The starting design was an antibody Fv, modelled against an acyl carrier protein from a candidate division NC10 bacterium. All structures and binding effects described here were predicted by computation, and none was measured. Residues are numbered sequentially along each chain, without an antibody numbering scheme.

Target sequence: MQAMKEQYSPMADGGTSYETILKDIFARLEPHAKSGRELSESTDLNRDLNLDSLAVMELMFELEDRFNISVPMNLLPEVSTIGDLAKLVQRIEARRR

Starting design: VH: EVQLVESGGGLVQPGGSLRLSCAASGFTFRLYRMHWVRQAPGKGLEWVGLIRTSSGKTIYDPKFQDRATISADNSKNTAYLQMNSLRAEDTAVYYCARESETGLDYWGQGTLVTVSS VL: DIQMTQSPSSLSASVGDRVTITCRASRDIDGLLNWYQQKPGKAPKVLIYYASNLAEGVPSRFSGSGSGTDYTLTISSLQPEDFATYYCLQDDDGVFTFGQGTKVEIK

Predicted starting complex, target first:
């Protein structure tokens, strides 16, 4: 048998795709979108959506429940945008599987 | 200022139970995870578990999963640890601690539980 | 479960010495490691978080380094008040695991 080219992808490990996580976050944040603005992965949680630290923590806890993860708080200072949040959720879920 | 105060320690018999309280003040309790950590006399630190106070979701070290229960009452800013089926090796100082981005940044003074016949 | 092996278990050193304490994880923990100091009769106090960040109010003689499985706490010039036991703590797998501790004694 020839060795596989090691064609493992992150998706083969059973993790949730970045895009799926991103869509979930967009849906949760739609009520916070300002009139005439669309959400994107570059949308800043504080600057663009006016979420204070309490609201960001509550959002993180909702995502913990949705994806059944536990997020070390050491990682939260690196989250500024929706994309940052989605990457963090994906990273933690992948390591817990 | 952040303060955590454990209470409820004391002498218990083998096979008995304990229920410890951790009264918190000086921060928004439901935004944090609260931890229980214990230390047997002359021994190292041992993590028992945590609670996310906003939801009541808990995680335990597997060693304690079957006999420890962590809970919280947000109206009282208080976390609890109950342990059943106590044995001599459960004799320890029990600490509660708050988890922030800097780790377990505030700890209570600890409360001693002695399990002796 | 992630095992944490901390070494040495104890050491004696003189004031002014450089002290190095290591923790090794049984697998890559991606820098999710903190260091704590505990003085006799007191609760632990965080020194270093996320492998290398100095906690508020901690003297600059303390530093942390490492990645992957191997992590180090260094005290660049030991002071009399550094007599304590030091613990590492990993939190990469949702379960928090302490090393067994390193007791530092001042000669």
């Amino acid at each position: 048998m020839q060795a596989m080219k090691e064609q493992y992808s992150p998706m083969a490990d059973g993790g949730t795709s970045y895009e799926t996580i991103l869509k979930d976050i967009f849906a949760r944040l739609e009520p916070h979108a300002k009139s005439g603005r669309e959400l994107s992965e570059s949308t800043d949680l504080n600057r663009d959506l006016n979420l204070d630290s309490l609201a960001v923590m509550e959002l993180m806890f909702e995502l913990e429940d949705r994806f059944n993860i536990s997020v070390p708080m050491n990682l939260l200072p690196e989250v500024s945008t929706i994309g940052d949040l989605a990457k963090l959720v994906q990273r933690i879920e992948a390591r817990r599987r | 200022e952040v303060q955590l105060v454990e209470s409820g320690g004391g002498l218990v018999q083998p096979g008995g139970s304990l229920r410890l309280s951790c009264a918190a003040s000086g921060f928004t309790f439901r935004l944090y995870r609260m931890h229980w950590v214990r230390q047997a006399p002359g021994k190292g630190l041992e993590w028992v578990g945590l609670i996310r106070t906003s939801s009541g979701k808990t995680i335990y070290d597997p060693k304690f999963q079957d006999r420890a229960t962590i809970s919280a009452d947000n109206s009282k800013n208080t976390a609890y640890l109950q342990m059943n089926s106590l044995r001599a090796e459960d004799t320890a100082v029990y600490y509660c601690a708050r988890e922030s981005e800097t780790g377990l940044d505030y700890w209570g003074q600890g409360t001693l539980v002695t399990v002796s016949s | 479960d992630i095992q944490m092996t901390q070494s040495p278990s104890s050491l004696s050193a003189s004031v002014g010495d450089r002290v190095t304490i290591t923790c090794r994880a049984s697998r890559d923990i991606d820098g999710l490691l903190n260091w704590y100091q505990q003085k006799p009769g007191k609760a632990p106090k965080v020194l270093i978080y996320y492998a290398s960040n100095l906690a508020e109010g901690v003297p600059s003689r303390f530093s942390g380094s490492g990645s992957g499985t191997d992590y180090t706490l260094t005290i660049s010039s030991l002071q009399p008040e550094d007599f304590a036991t030091y613990y590492c703590l990993q939190d990469d797998d949702g379960v928090f695991t302490f090393g067994q501790g390193t007791k530092v004694e001042i000669k």

The heavy chain lay along an acidic target helix. Heavy R30 formed a salt bridge with target E58, heavy R52 paired with target E64 and D65, and heavy L31 rested on target L54 and M57. Heavy R33 and CDR-H3 reached the following stretch, from target S70 to P77. Light L32 and Y50 covered a hydrophobic patch at target P72 and L75, while light D30 and D92 paired with target R91 and R95. Each mutant was compared with the parent sequence, meaning the best design up to that point.

Heavy Y32→F removed the hydroxyl from a CDR-H1 tyrosine that had no stable contact with the target. The mutant was predicted to bind about as well as the parent sequence and was not kept. Phenylalanine made no lasting contact either, so the hydroxyl seemed to matter little.

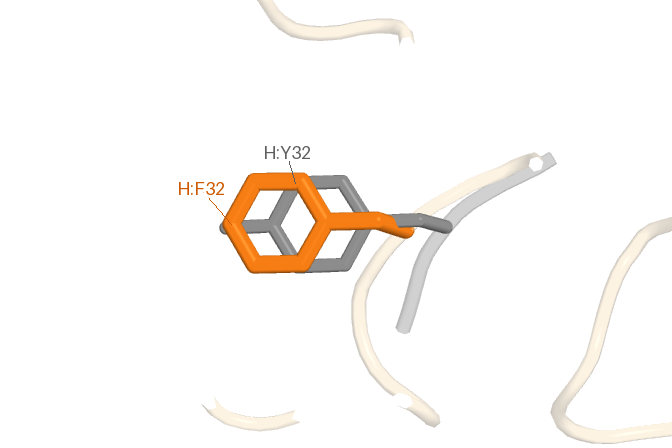
Heavy Y32→F, with the old side chain gray, the new one orange and no target residue, blue in these close-ups, near enough to draw. Dashes in these pictures mark polar contacts in a single prediction; the text counts only contacts that most of the models share.

Light G31→K put a long, positive side chain on a CDR-L1 position that had not engaged the target. Predicted affinity was essentially unaltered, and glycine stayed. The lysine found no steady partner, which probably explained why its charge made no difference.

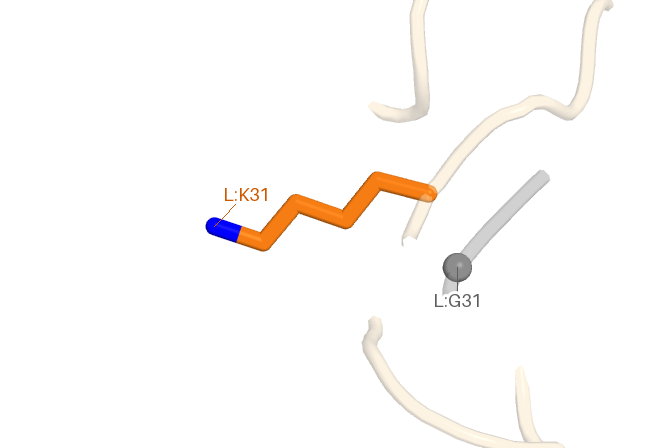
Light G31→K, with no target residue close enough to appear.

Light N34→Q lengthened a CDR-L1 amide that only grazed target N74. The mutant showed much the same modelled binding, so the parent sequence stood. Glutamine also just brushed N74. Packing appeared elsewhere, including light D91 on target P72, without a clear benefit.

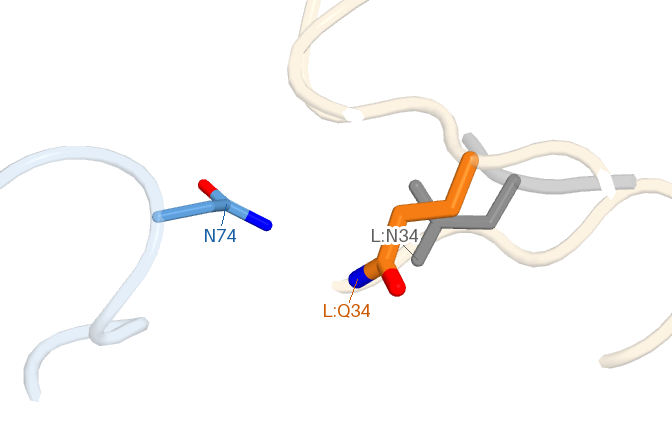
Light N34→Q beside target N74.

Heavy R52→N replaced the CDR-H2 arginine that lay on target F61 and formed salt bridges with target E64 and D65. In the model this looked like an upgrade, and the mutant became the parent sequence. Asparagine kept the F61 contact and hydrogen-bonded to E64. Exposed salt bridges often contribute little once the costs of shedding water and immobilizing a long side chain are paid, so a compact amide may have suited this spot better.

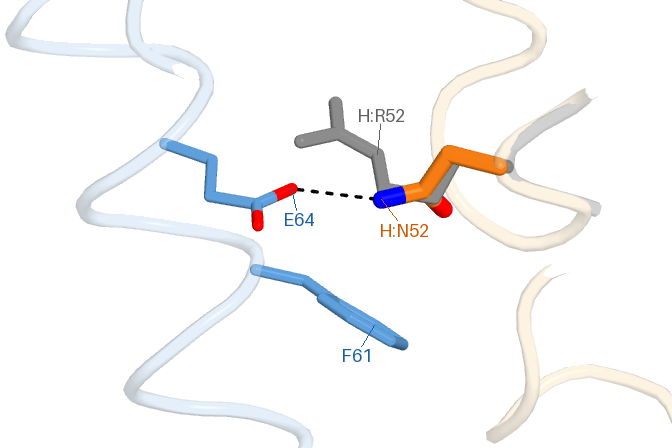
Heavy R52→N with target F61 and E64, the old binder laid onto the new pose.

Heavy S100→G removed a CDR-H3 side chain that made only glancing contact with target M73 and N74. The mutant was predicted to be a worse binder than the parent sequence and was dropped. Glycine sat similarly, but neighbouring heavy E101 lost its backbone hydrogen bond to N74. Glycine allows extra backbone freedom, which may have loosened the loop.

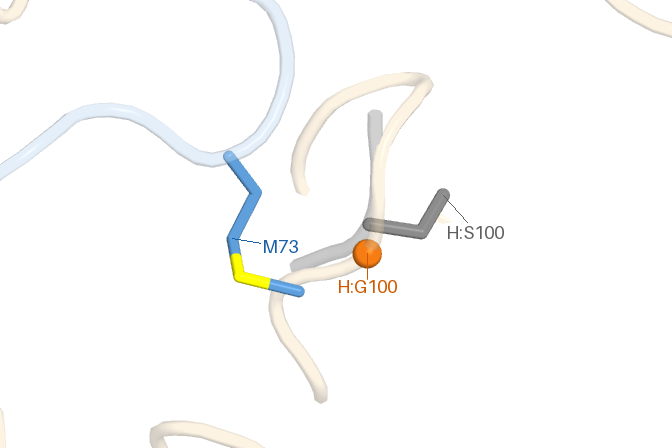
Heavy S100→G near target M73.

Heavy R33→S shortened the CDR-H1 residue that hydrogen-bonded to target S70. Predicted affinity was severely compromised, and arginine was retained. Serine had no stable target contact. The hydrogen bonds from heavy E99 to the target M73 backbone and from the light D28 backbone to target R95 also disappeared. The long, positive side chain probably helped seat the Fv in a way that serine could not.

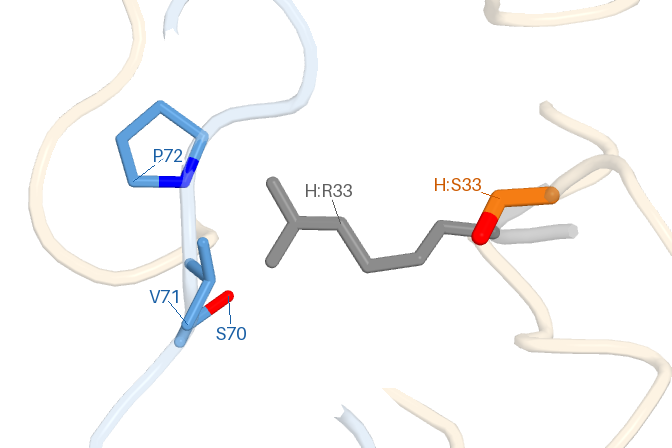
Heavy R33→S with target S70, V71 and P72.

Light D92→E extended the CDR-L3 acid that formed a salt bridge with target R95. Modelled binding was about unchanged, and the replacement was not adopted. Glutamate preserved the bridge and also packed against R95, so either acid appeared to serve. The same heavy E99 and light D28 hydrogen bonds were lost here, suggesting that their loss alone had not caused the previous mutant's decline.

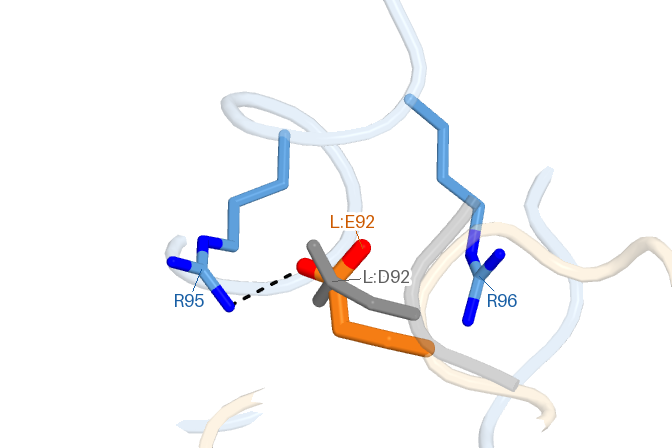
Light D92→E with target R95 and R96.

Light D30→E lengthened a CDR-L1 acid that paired with target R91 and lay against target R95. The prediction pointed to a better binder, and the replacement was carried forward. Glutamate formed salt bridges with both arginines, so its extra reach was a likely reason. Contacts also shifted elsewhere: light Y50 gained packing on target N74, while several hydrogen bonds, including heavy K57 to target N68, dropped out.

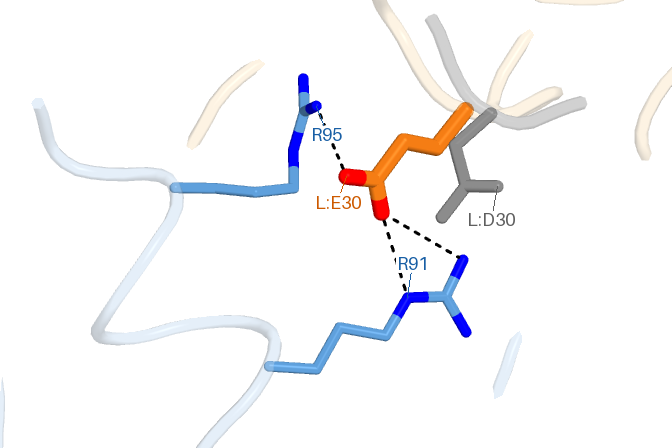
Light D30→E with target R91 and R95.

Light N34→H put an imidazole ring in place of the asparagine at the edge of target N74. The mutant was predicted to bind far worse than the parent sequence and was discarded. It could not be placed on the target with confidence, so there were no reliable contacts to explain the result. Since glutamine had been tolerated, the site may have accepted a flexible amide more readily than a rigid ring.

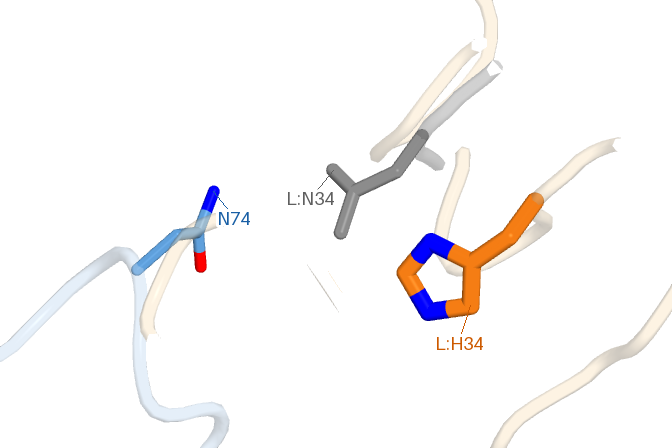
Light N34→H near target N74.

Light D93→Y replaced a CDR-L3 aspartate that hydrogen-bonded to the target S70 backbone and touched target R96. Predicted affinity improved, and this mutant became the parent sequence. Tyrosine settled against target P72, I92 and R95. Heavy R33 gained packing on target F61 and a salt bridge with target E64, while light E30 lost its bridge to target R91. The gain could have come from the ring's packing, from removing an acid that was costly to bury, or from the wider adjustment.

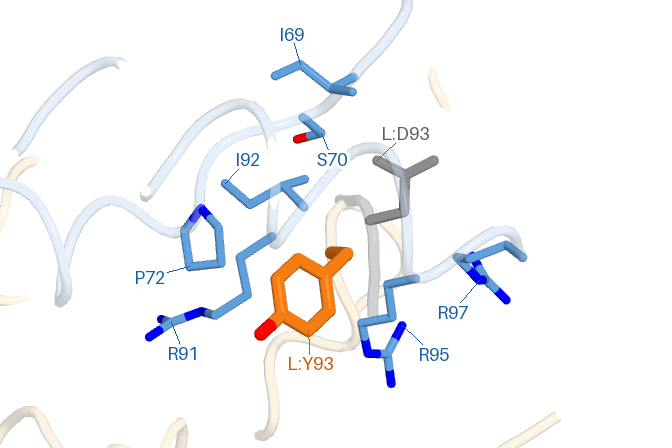
Light D93→Y among target I69, S70, P72, R91, I92, R95 and R97.

Heavy Y32→V, S54→Y and S55→T were made together. Y32 in CDR-H1 had by then come to graze target F61, while in CDR-H2, S54 rested on F61 and S55 had no steady contact. The mutant showed better modelled binding, and all three replacements were kept. Heavy Y54 lay across target E58, F61 and E62 and hydrogen-bonded to both glutamates. Heavy T55 packed against target F61 and D65, and heavy V32 remained marginal. Fuller coverage of this helix plausibly helped, but the gain could not be assigned to any one replacement.

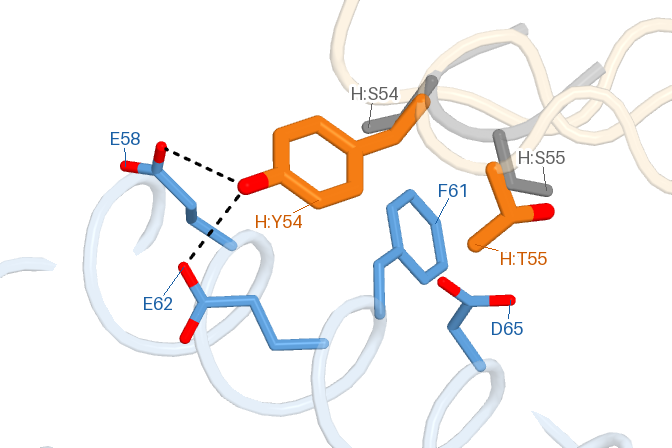
Heavy S54→Y and S55→T with target E58, F61, E62 and D65.

Heavy Y54→I exchanged that tyrosine, with its packing and its hydrogen bonds to target E58 and E62, for a branched aliphatic residue. In the model this looked like a downgrade, so tyrosine stayed. Isoleucine still touched target E58 and F61 but could not form those hydrogen bonds and no longer reached E62. Heavy T55 also came off F61. A surface that mixed an aromatic ring with carboxylates seemed to prefer a side chain offering both a ring and a hydroxyl.

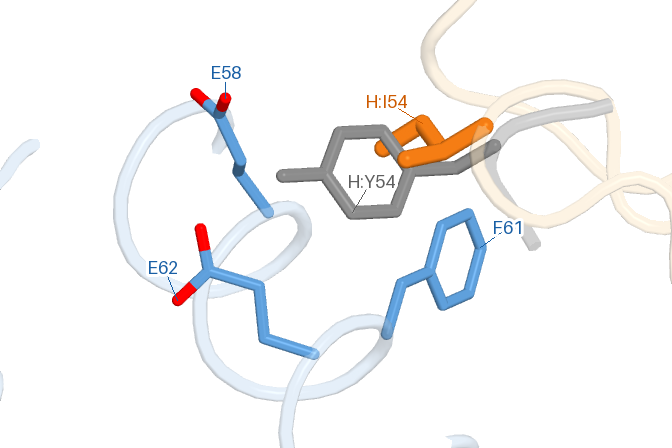
Heavy Y54→I with target E58, F61 and E62.

Heavy V32→I slightly enlarged a residue that only skimmed target F61. The mutant was predicted to be about as good a binder as the parent sequence, which was retained. Isoleucine remained just as peripheral, consistent with a position that contributed little directly.

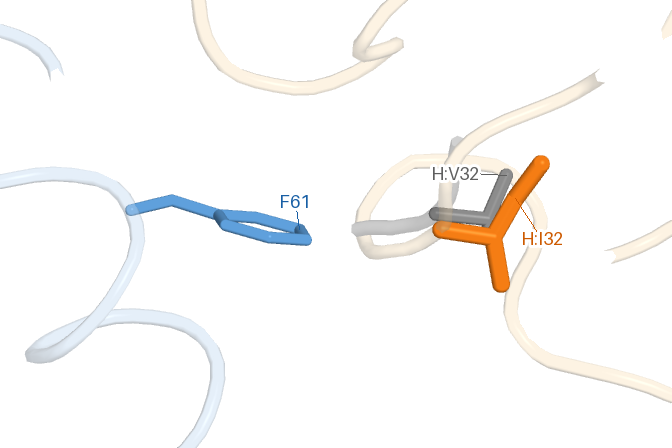
Heavy V32→I near target F61.

Light G94→A added a methyl group in CDR-L3, where glycine had faint contact with target S70. Predicted affinity was about the same, and the replacement was not kept. Alanine came no more firmly into contact. Heavy R33 lost its contacts with target F61 and S70, and heavy N52 its hydrogen bond to target E64, so these interactions may have been individually dispensable.

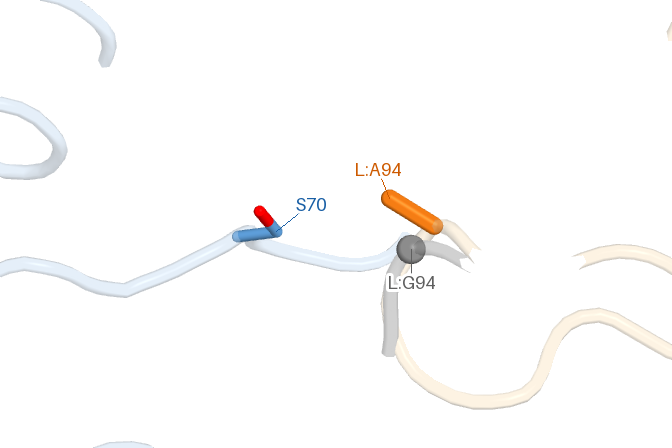
Light G94→A beside target S70.

Light Y93→K swapped the ring lying on target P72, I92 and R95 for a flexible, positive side chain. The mutant showed roughly unchanged modelled binding, and tyrosine remained. Lysine left that patch and touched target R96, while light E30 regained its salt bridge with target R91 and light R27 was no longer close to the like-charged R95. These shifts may have offset the lost packing. The result also suggested that the earlier gain here had not depended on the ring alone.

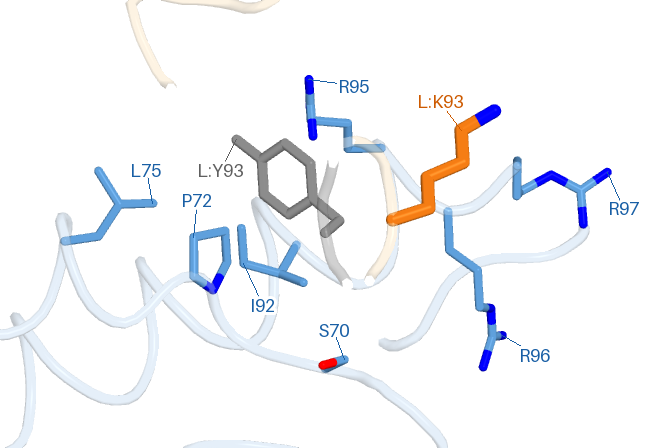
Light Y93→K with target S70, P72, L75, I92, R95, R96 and R97.

Light Y93→F removed only the hydroxyl from the same tyrosine on target P72, I92 and R95. The prediction came out about even, leaving the parent sequence in place. Phenylalanine kept the same packing, and light E30 again paired with target R91. The hydroxyl appeared unnecessary at this position.

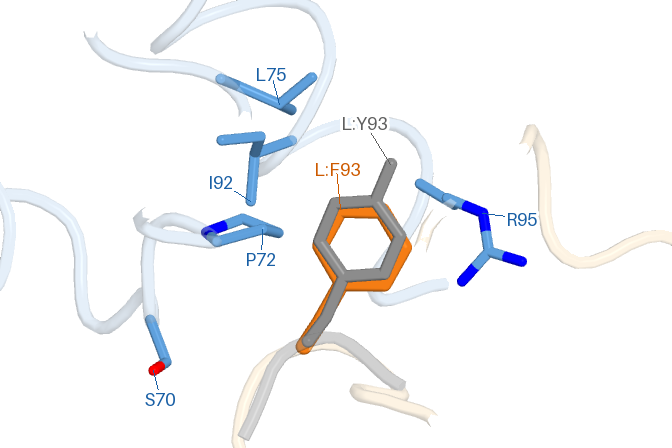
Light Y93→F with target S70, P72, L75, I92 and R95.

Heavy S100→A removed the hydroxyl from the CDR-H3 serine, which now grazed only target M73. The mutant was predicted to bind about as well as the parent sequence and was not adopted. Alanine made the same faint contact, although light Y50 lost a backbone hydrogen bond with target N74. Together with the glycine result, this suggested that a small side chain was enough to steady the loop.

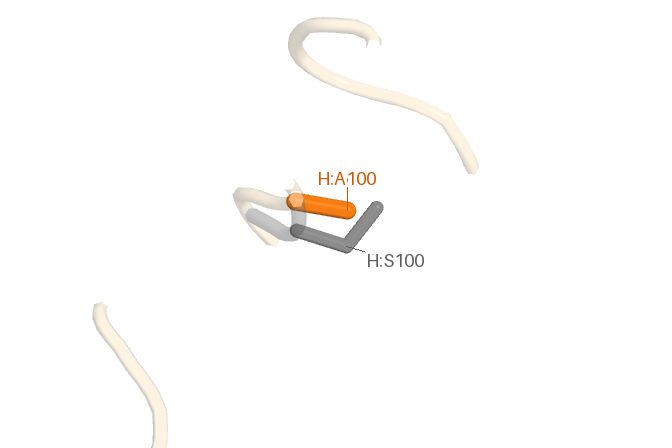
Heavy S100→A, with no target residue near enough to be shown.

The best design overall carried heavy Y32→V, R52→N, S54→Y and S55→T, with light D30→E and D93→Y. It was predicted to bind far better than the starting design, and its interface was modelled with confidence.

Final design: VH: EVQLVESGGGLVQPGGSLRLSCAASGFTFRLVRMHWVRQAPGKGLEWVGLINTYTGKTIYDPKFQDRATISADNSKNTAYLQMNSLRAEDTAVYYCARESETGLDYWGQGTLVTVSS VL: DIQMTQSPSSLSASVGDRVTITCRASRDIEGLLNWYQQKPGKAPKVLIYYASNLAEGVPSRFSGSGSGTDYTLTISSLQPEDFATYYCLQDDYGVFTFGQGTKVEIK

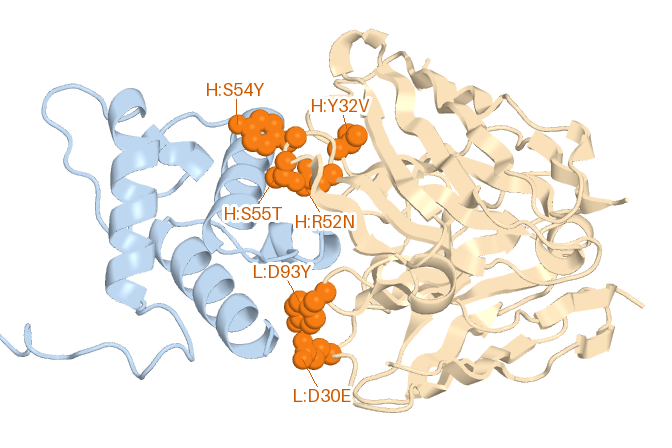
The whole final complex, with the target pale blue, the binder pale orange and side chains that differ from the start shown as orange spheres.

Against this target, the predictions favored covering F61 while offering hydrogen bonds to the acids around it. Tyrosine suited heavy 54 and asparagine suited heavy 52, with heavy T55 packing alongside and heavy R30 pairing with target E58. Heavy R33 appeared to be an anchor, reaching target F61, E64, S70, V71 and M73 in the final model. CDR-H3 followed target M73, N74 and P77, and did best with serine or alanine at heavy 100.

On the light chain, the predictions favored acids facing target R95: glutamate at light 30 and either acid at light 92. Light L32, Y50 and Y93 covered the patch formed by target P72, L75 and I92, although phenylalanine and even lysine served about equally at light 93. Heavy 32 and light 31 and 94 were indifferent to the single replacements tried. The choices to avoid, by predicted binding, were above all serine at heavy 33 and histidine at light 34, followed by glycine at heavy 100, isoleucine at heavy 54, and a return to arginine at heavy 52 or aspartate at light 30 or 93.